The starting design was a 116-residue nanobody directed at the bacterial putative mRNA interferase YoeB, lying against it with all three CDRs and part of the framework.

Target sequence: MKLVWTLSSWDDYEFWQRTDARMVEKINDLIRNAKRTPFAGLGKPEPLKGDMAGYWSRRITAEHRFVYRVSGSGSEQRLEVIQCRFHYQ

Starting nanobody: QVQLVESGGGLVRTGGSLRLSCAASGSISSHYWMKWYRQAPGLQREWIATIFSSDMTGYASSVEGRFTGSRENEETVYLYLNNLEPEDTAVYYCEVHNYRGNERYWGQGTQVTVSS

Computed backbone of the complex, before any changes:
Amino acid sequence: MKLVWTLSSWDDYEFWQRTDARMVEKINDLIRNAKRTPFAGLGKPEPLKGDMAGYWSRRITAEHRFVYRVSGSGSEQRLEVIQCRFHYQ
Amino acid sequence: QVQLVESGGGLVRTGGSLRLSCAASGSISSHYWMKWYRQAPGLQREWIATIFSSDMTGYASSVEGRFTGSRENEETVYLYLNNLEPEDTAVYYCEVHNYRGNERYWGQGTQVTVSS
């Protein structure tokens, strides 16, 4: 499964790299878990609704969310990370 | 401040196609998501598409398969409207959603009119 970032989600990830190594570790755990079990497991994965239909959210902390989508099939599957800082509303 | 200008609306026959554009300017950061909404007369504004990057898009079920979003760069997105029907007649709005503060900025909209 390919790991794909937006500019915004990469900026979120770089922010944590500069400021809080524990958050990077949590995000890395979420990525590994989402690759194995896209819709279940670590961080209480929940499907988003409305203007985020088709996307999923996992908790990093109470204040921060990991927002992603799995797209494609077989060897072309992608884990698309669109946010890993702040809480989408 | 973020400023948004939609363009590309117009009058088109049923089955026709249009390309809408949204250009954002001002203090744009990487924390923005660009979205398309529409509002038909007498109805509530309806979300139709979100453009996260050049190949990461989401669609409302009402338009999936007919509308295609794309991104030229960080400030400019397109919405290709295909196989248009009279029910697609609406003002189409671009939104920039800054998820850092959950701020939403809107353009003035562009009119799409689909005739039979």
């Amino acid at each position: 499964m390919k790991l794909v970032w937006t500019l915004s989600s990469w900026d979120d990830y770089e922010f944590w790299q500069r400021t809080d190594a524990r958050m990077v570790e949590k995000i890395n755990d979420l990525i590994r878990n989402a690759k194995r079990t896209p819709f279940a497991g670590l961080g209480k994965p929940e499907p988003l609704k409305g203007d985020m239909a088709g996307y999923w959210s996992r908790r990093i902390t109470a204040e921060h969310r990991f927002v992603y989508r799995v797209s494609g099939s077989g060897s072309e599957q992608r884990l698309e990370v669109i946010q890993c800082r702040f809480h989408y509303q | 401040q973020v400023q948004l200008v939609e363009s590309g609306g117009g009058l088109v026959r049923t089955g026709g196609s249009l390309r809408l554009s949204c250009a954002a300017s001002g203090s744009i950061s990487s924390h923005y998501w660009m979205k398309w909404y529409r509002q038909a007369p007498g109805l509530q504004r309806e979300w139709i598409a979100t453009i996260f990057s050049s190949d990461m898009t989401g669609y409302a079920s009402s338009v999936e398969g007919r509308f295609t979003g794309s991104r030229e760069n960080e400030e400019t997105v397109y919405l290709y409207l295909n196989n248009l029907e009279p029910e697609d007649t609406a003002v189409y709005y671009c939104e920039v959603h800054n998820y850092r503060g959950n701020e939403r900025y809107w353009g003035q909209g562009t009119q799409v009119t689909v005739s039979s």

Numbering is sequential along each chain rather than by an antibody scheme. All structures and outcomes here were computed, not measured, and real binding may differ.

CDR1 reached the target's helical Asp11 and Asp12, CDR2 covered strand residues including Val4 and Ile82, and CDR3 met the loop from Phe86 to Gln89. The binder's Lys35, Tyr37, Trp47 and Thr50 gathered around target Asp51.

The first candidate was p.Phe52Tyr/p.Thr57Ile/p.His97Tyr. In CDR2, Phe52 had rested on target Thr6, Tyr55 and Ile82, and the Thr57 backbone had hydrogen-bonded to target Arg69; in CDR3, His97 had touched target Tyr88. Predicted binding was stronger, and this became the current lead. Tyr52 kept the Tyr55 and Ile82 contacts, Ile57 kept the backbone bond, and Tyr97 hydrogen-bonded to the backbone of target Gln89. That new bond may have helped, but no single change could be credited.

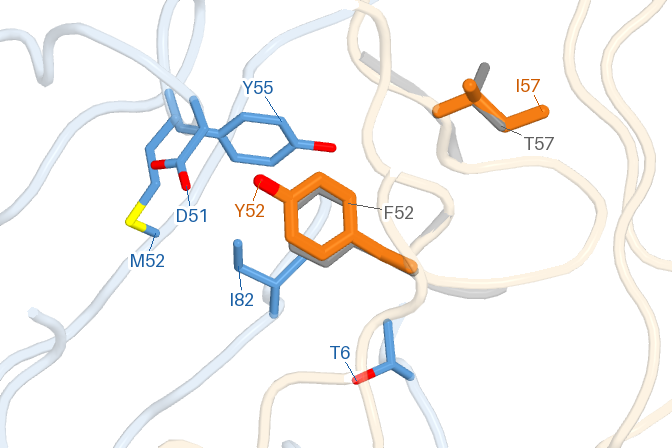
Changes p.Phe52Tyr/p.Thr57Ile near target Thr6, Tyr55 and Ile82, with old side chains gray, new ones orange and target residues blue. Only one of the repeated predictions is pictured each time, with dashes for its possible hydrogen bonds; the discussion ignores those that don't recur across predictions.

The change p.Thr50Ile replaced a CDR2 residue that hydrogen-bonded to the backbone of target Asp51. It was predicted to destabilize the complex greatly. Ile50 hardly reached Asp51, the binder moved, and its His31 lost target Ser8 and Asp11. A larger, nonpolar side chain probably fitted poorly beside this acidic loop.

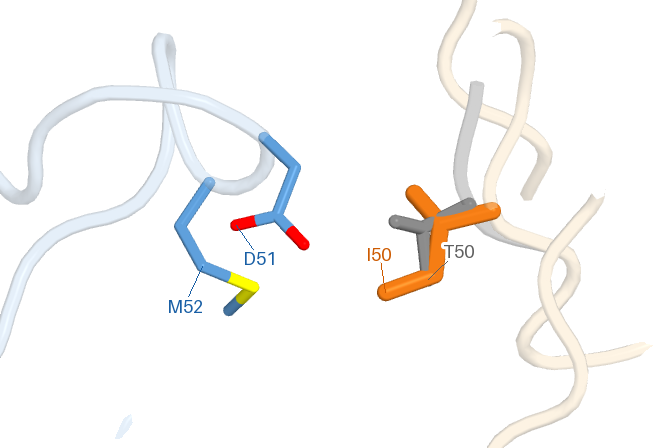
The change p.Thr50Ile with target Asp51 and Met52.

Next, p.Ile57Glu put an acid where the current lead bonded to target Arg69 through its backbone. Predicted binding was much weaker. The bond survived and Glu57 found no salt bridge, so the contacts did not explain the drop.

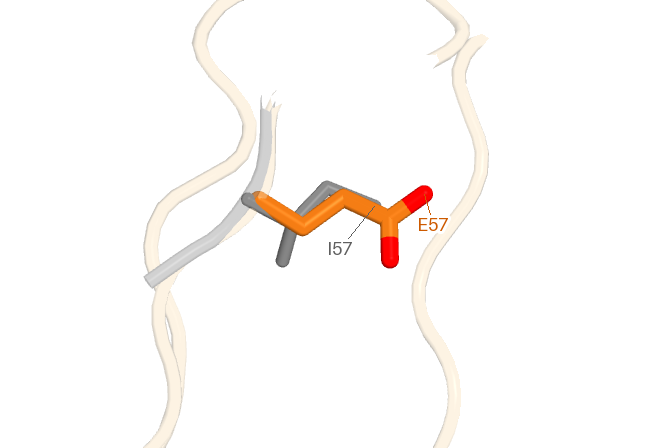
The change p.Ile57Glu, with no target residue near enough to draw.

In CDR3, p.Tyr99Arg replaced a ring that lay against target Ser8, Asp12, Gln83 and Phe86 and hydrogen-bonded to Asp12. This was predicted to stabilize the complex and was carried forward. Arg99 formed a salt bridge with Asp12, hydrogen-bonded to Gln83 and the backbone of target Arg85, and still leaned on Phe86. Its positive tip, able to donate several hydrogen bonds, likely suited this polar site. Meanwhile, the binder's Ser30 took over from His31 at target Ser8 and Asp11.

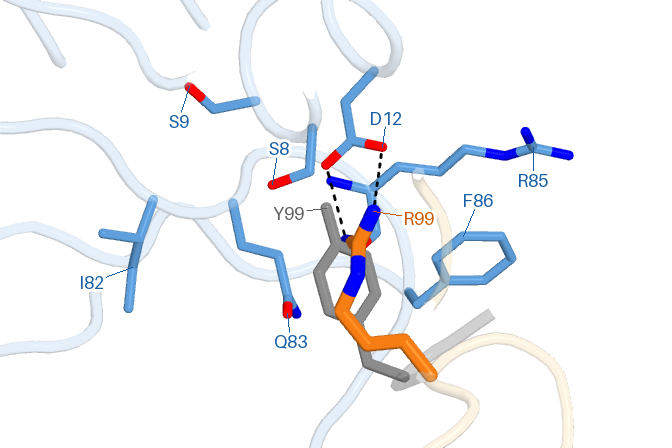
The change p.Tyr99Arg among target Asp12, Gln83, Arg85 and Phe86.

The candidate p.Thr50Leu altered a threonine that now only grazed target Asp51. Predicted binding fell sharply. The binder settled differently, with Leu50 against target Trp10, and its Asp55 lost a salt bridge to target Arg78. Both isoleucine and leucine had displaced the binder, suggesting little tolerance for hydrophobic bulk here.

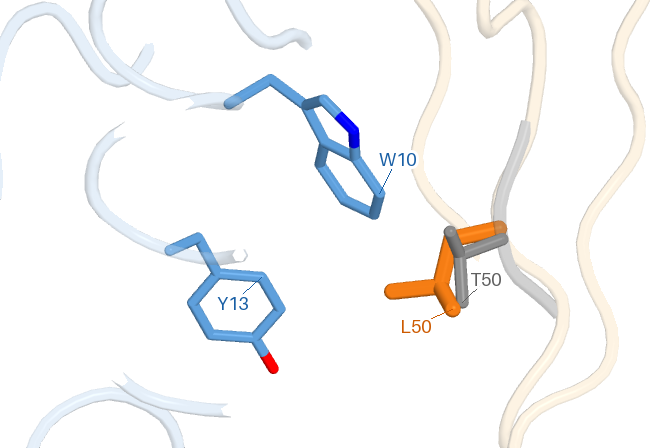
The change p.Thr50Leu near target Trp10 and Tyr13, with the old binder laid onto the new pose.

Three CDR3 changes came together in p.Arg99Leu/p.Asn102Leu/p.Arg104Ala. Arg99 had anchored its polar network, Asn102 had touched target Gln89, and Arg104 had brushed target Asp51. The combination was predicted to be strongly destabilizing. No reliable placement emerged, and this candidate alone could not show which loss of polarity mattered.

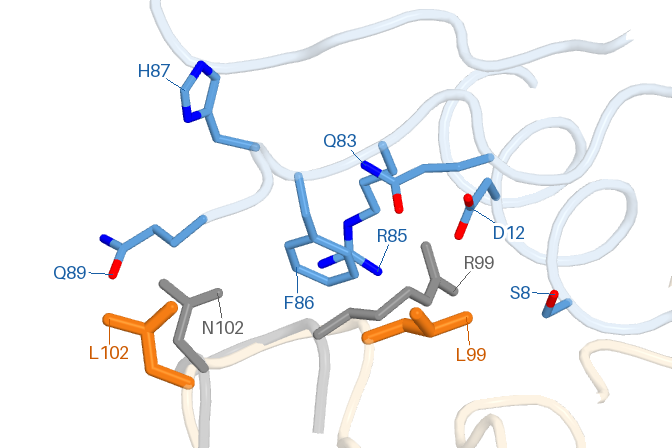
Changes p.Arg99Leu/p.Asn102Leu overlaid on the earlier pose, near target Asp12, Phe86 and Gln89.

In CDR1, p.Ser30Glu replaced a serine that touched target Ser8 and hydrogen-bonded to target Asp11. Weaker binding was predicted. Glu30 reached target Leu7 as well, but lost the hydrogen bond and brought its negative charge close to Asp11. Repulsion between the acids was the likely cost.

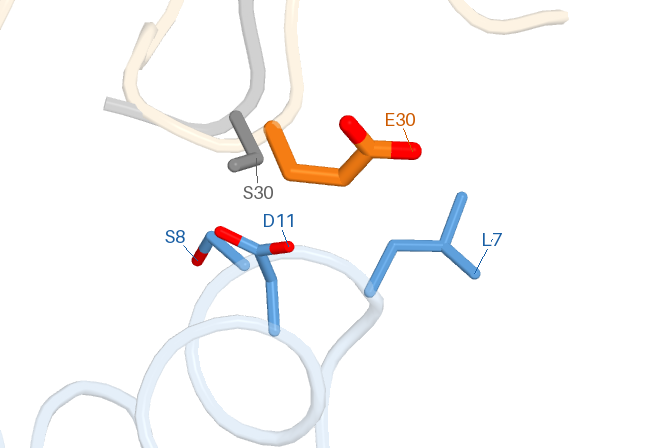
The change p.Ser30Glu beside target Leu7, Ser8 and Asp11.

On its own, p.Arg99Leu removed the side chain linking target Asp12, Gln83, Arg85 and Phe86. Predicted binding was far weaker, with no dependable pose. Leucine offers neither charge nor side-chain hydrogen bonds, and this change could have been enough to account for the preceding triple's result.

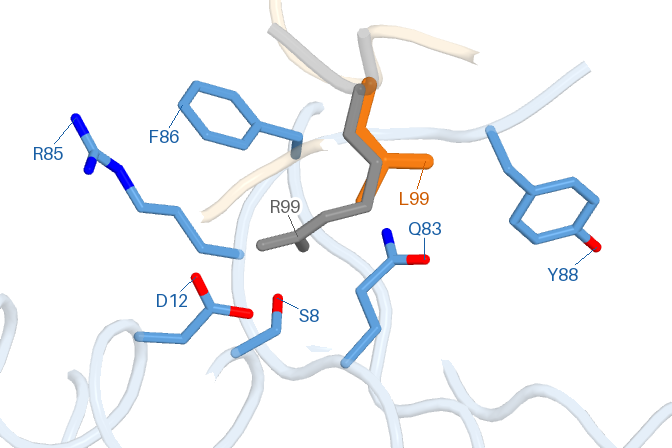
The change p.Arg99Leu near target Asp12, Gln83, Arg85 and Phe86.

The candidate p.Ser53Thr/p.Asp55Pro/p.Asn102Val spanned CDR2 and CDR3. Ser53 had skimmed target Thr6, Asp55 had paired with target Arg78, and Asn102 had met target Gln89. A large destabilization was predicted, and the binder could not be placed with confidence. Proline would remove the salt bridge and constrain the loop, though the three effects were inseparable.

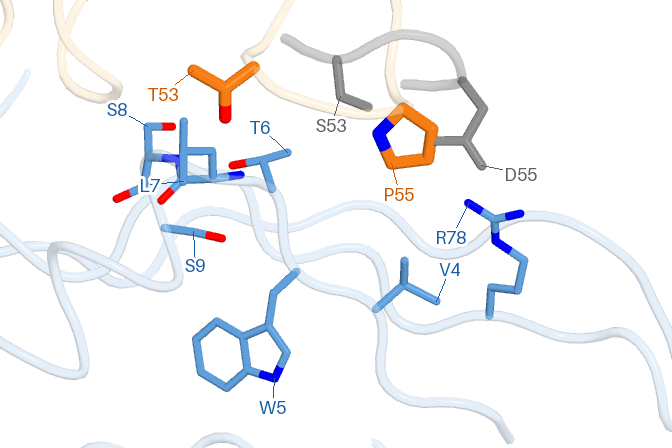
Changes p.Ser53Thr/p.Asp55Pro overlaid on the earlier pose, near target Thr6 and Arg78.

With p.His31Ile, CDR1 gave up a ring that rested on target Phe86. Predicted binding weakened. Ile31 still touched Phe86, leaving no clear explanation, although histidine's flat, polar ring may have suited that surface better.

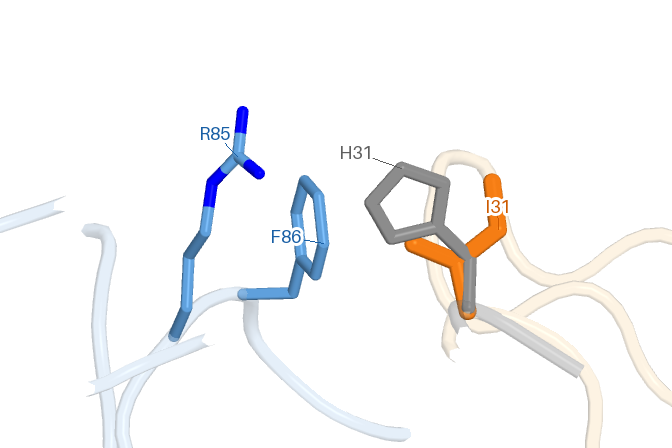
The change p.His31Ile beside target Arg85 and Phe86.

The change p.Ile57Tyr revisited the backbone link to target Arg69. It was predicted to destabilize the complex markedly. The link persisted, but the binder's Asp55 lost target Arg78. Since glutamate had also fared badly, this side chain might influence the shape of CDR2, an idea the contacts could not settle.

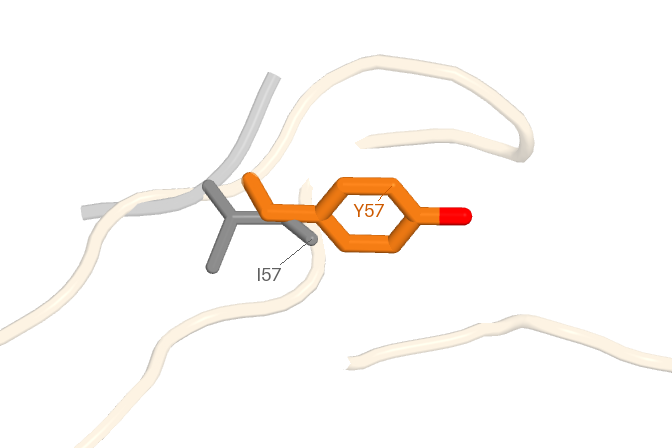
The change p.Ile57Tyr, with no target residue within drawing range.

All three CDRs were altered in p.His31Tyr/p.Met56Tyr/p.Arg104Asn. His31 had touched target Phe86, Met56 had spread over target Val4, Trp5, Thr6 and Glu80, and Arg104 had lain at the edge of target Asp51. Predicted binding was much weaker. Tyr31 added target Arg85, while Tyr56 hydrogen-bonded to target Tyr55 and Glu80 but left Val4 and Trp5. Asn104 had no lasting contact, and the bridge to target Arg78 disappeared. The new bonds apparently did not offset the losses, which could not be assigned to one change.

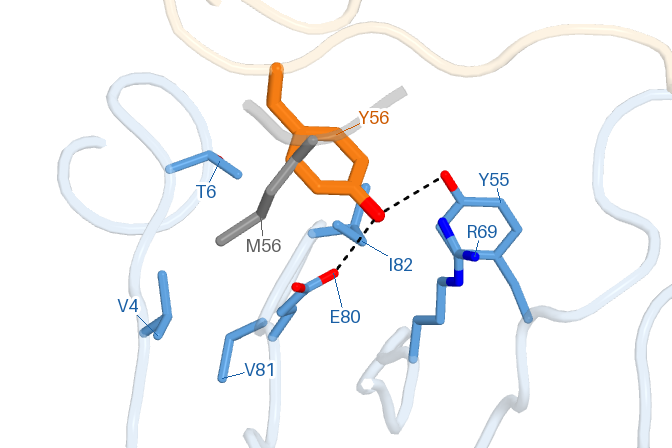
The change p.Met56Tyr among target Val4, Thr6, Tyr55, Glu80 and Ile82.

The candidate p.Arg99Trp put a large aromatic in place of the arginine paired with target Asp12 and resting on Phe86. The complex was predicted to be far less stable, and no trustworthy pose was found. Tyrosine had been accommodated here, so tryptophan probably had the wrong size or hydrogen-bonding geometry to serve Asp12.

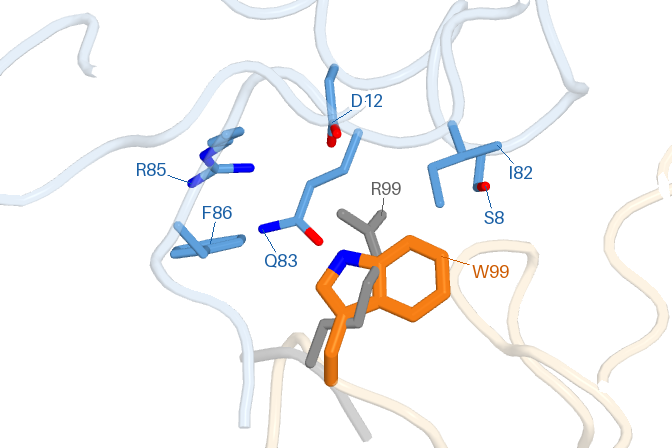
The change p.Arg99Trp near target Asp12, Gln83 and Phe86.

Then p.Ser30Pro removed the hydroxyl from the residue hydrogen-bonded to target Asp11. Predicted binding was essentially unchanged, and the current lead stayed. Pro30 lay against Asp11 and made a backbone hydrogen bond to target Ser8. A compact, uncharged residue seemed sufficient.

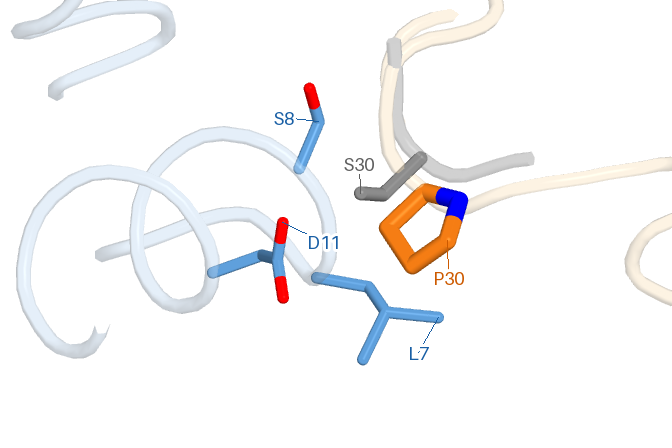
The change p.Ser30Pro beside target Leu7, Ser8 and Asp11.

The single change p.Met56Phe replaced the flexible chain covering target Val4, Trp5, Thr6 and Glu80. It was predicted to destabilize the complex severely. Phe56 gained target Ile82 but left Val4 and Trp5, and CDR2 lost its links to target Arg69 and Arg78, despite new hydrogen bonds elsewhere. Tyrosine had shown a similar pattern, suggesting that rigid rings could not follow this surface as methionine did.

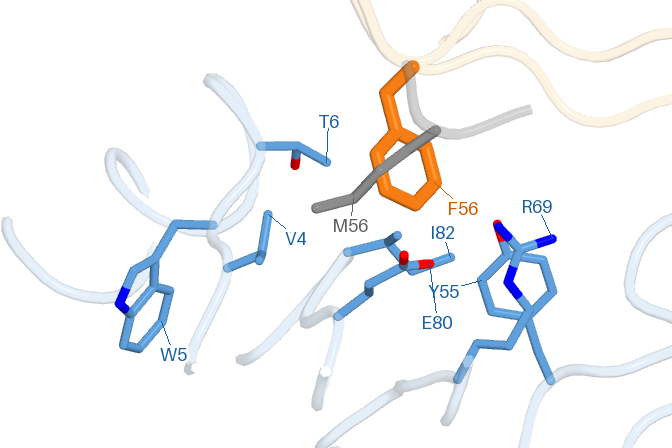
The change p.Met56Phe among target Val4, Trp5, Thr6, Glu80 and Ile82.

In CDR3, p.Gly101Thr added a side chain at a position with no persistent target contact. Predicted binding was stronger, making this the current lead. Thr101 made no steady contact either, but the binder's Lys35 gained a hydrogen bond to target Tyr88, and its Arg100 no longer sat near the like-charged target Arg85. The benefit was probably indirect, perhaps through restraining a flexible loop.

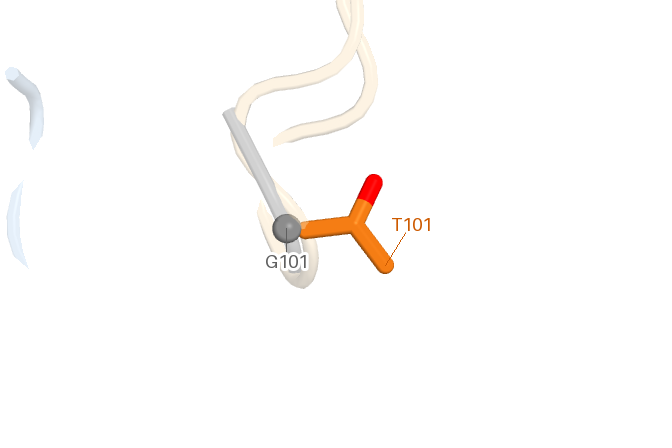
The change p.Gly101Thr, with no target residue close enough to show.

The candidate p.Lys35Tyr replaced the CDR1 lysine that formed a salt bridge with target Asp51 and bonded to target Tyr88. Much weaker binding was predicted, with no convincing placement. A bulky neutral ring presumably could not replace the positive charge facing Asp51.

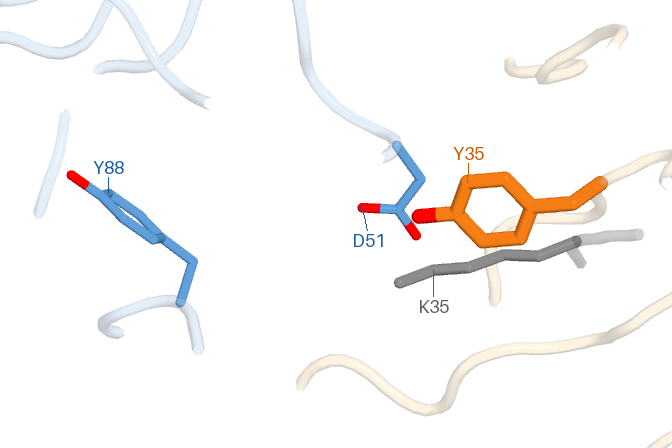
The change p.Lys35Tyr near target Asp51 and Tyr88.

With p.Ser53Gly, CDR2 lost a side chain that scarcely touched target Thr6. Predicted stability stayed about level, and the change was not kept. Gly53 remained just as marginal, suggesting that the hydroxyl contributed little.

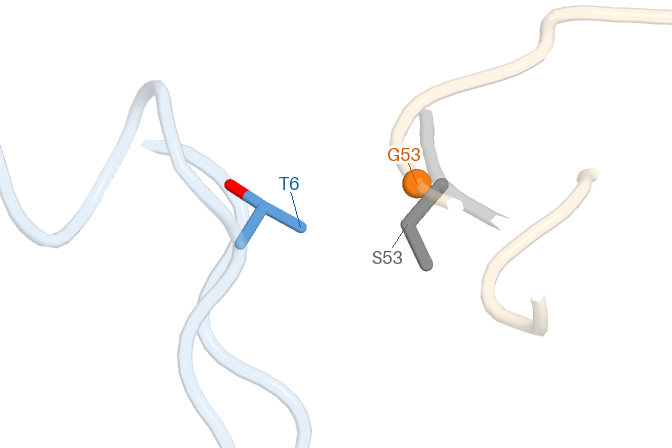
The change p.Ser53Gly near target Thr6.

The change p.Tyr52Ser removed the ring resting on target Tyr55 and Ile82. Predicted binding dropped steeply. Ser52 only brushed target Ser8, the binder shifted, and its Ser30 and Trp33 lost target Asp11 and Met52, respectively. Phenylalanine and tyrosine had both covered the Tyr55 and Ile82 patch, so aromatic bulk likely helped hold the binder in position.

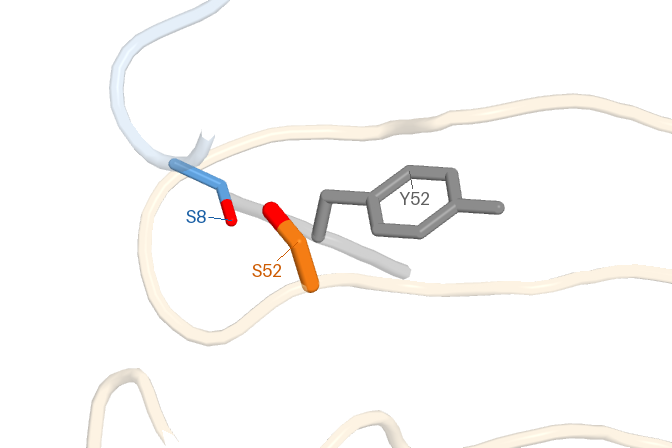
The change p.Tyr52Ser near target Ser8, with the old binder laid onto the new pose.

The best design overall was p.Phe52Tyr/p.Thr57Ile/p.His97Tyr/p.Tyr99Arg/p.Gly101Thr. Its predicted binding was far stronger than that of the starting nanobody, and its interface was modelled with confidence.

Final nanobody: QVQLVESGGGLVRTGGSLRLSCAASGSISSHYWMKWYRQAPGLQREWIATIYSSDMIGYASSVEGRFTGSRENEETVYLYLNNLEPEDTAVYYCEVYNRRTNERYWGQGTQVTVSS

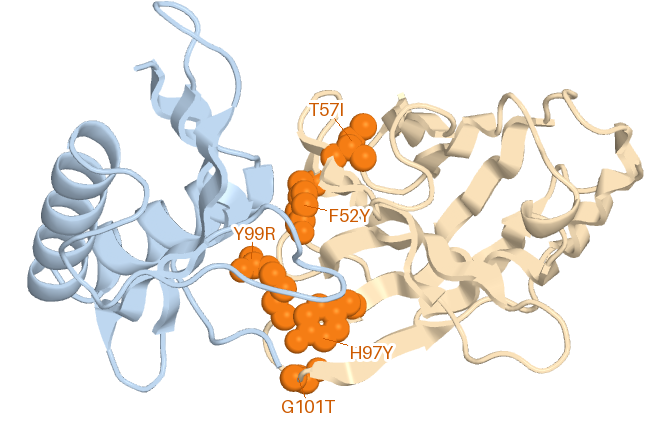
The whole final complex, with the target pale blue, the binder pale orange and side chains that differ from the start as orange spheres.

Against YoeB, the predictions favored positive charges facing the target's acids: binder Arg99 at Asp12, and binder Lys35, accompanied by Tyr37 and Arg104, at Asp51. They favored an aromatic at binder position 52 over target Tyr55 and Ile82, and flexible Met56 along target Val4 to Thr6. The best design also kept Trp33 and Tyr97 against target Tyr88, His31 against target Phe86, and Asp55 paired with target Arg78. Binder position 30 accepted compact neutral residues, 53 tolerated glycine, and 101 preferred threonine to glycine without steadily touching the target.

The predictions argued against an acid next to target Asp11 and, in the binder, against larger hydrophobics at 50, rings at 56, glutamate or tyrosine at 57, isoleucine at 31, a small residue at 52, and giving up the positive charge at 35 or 99.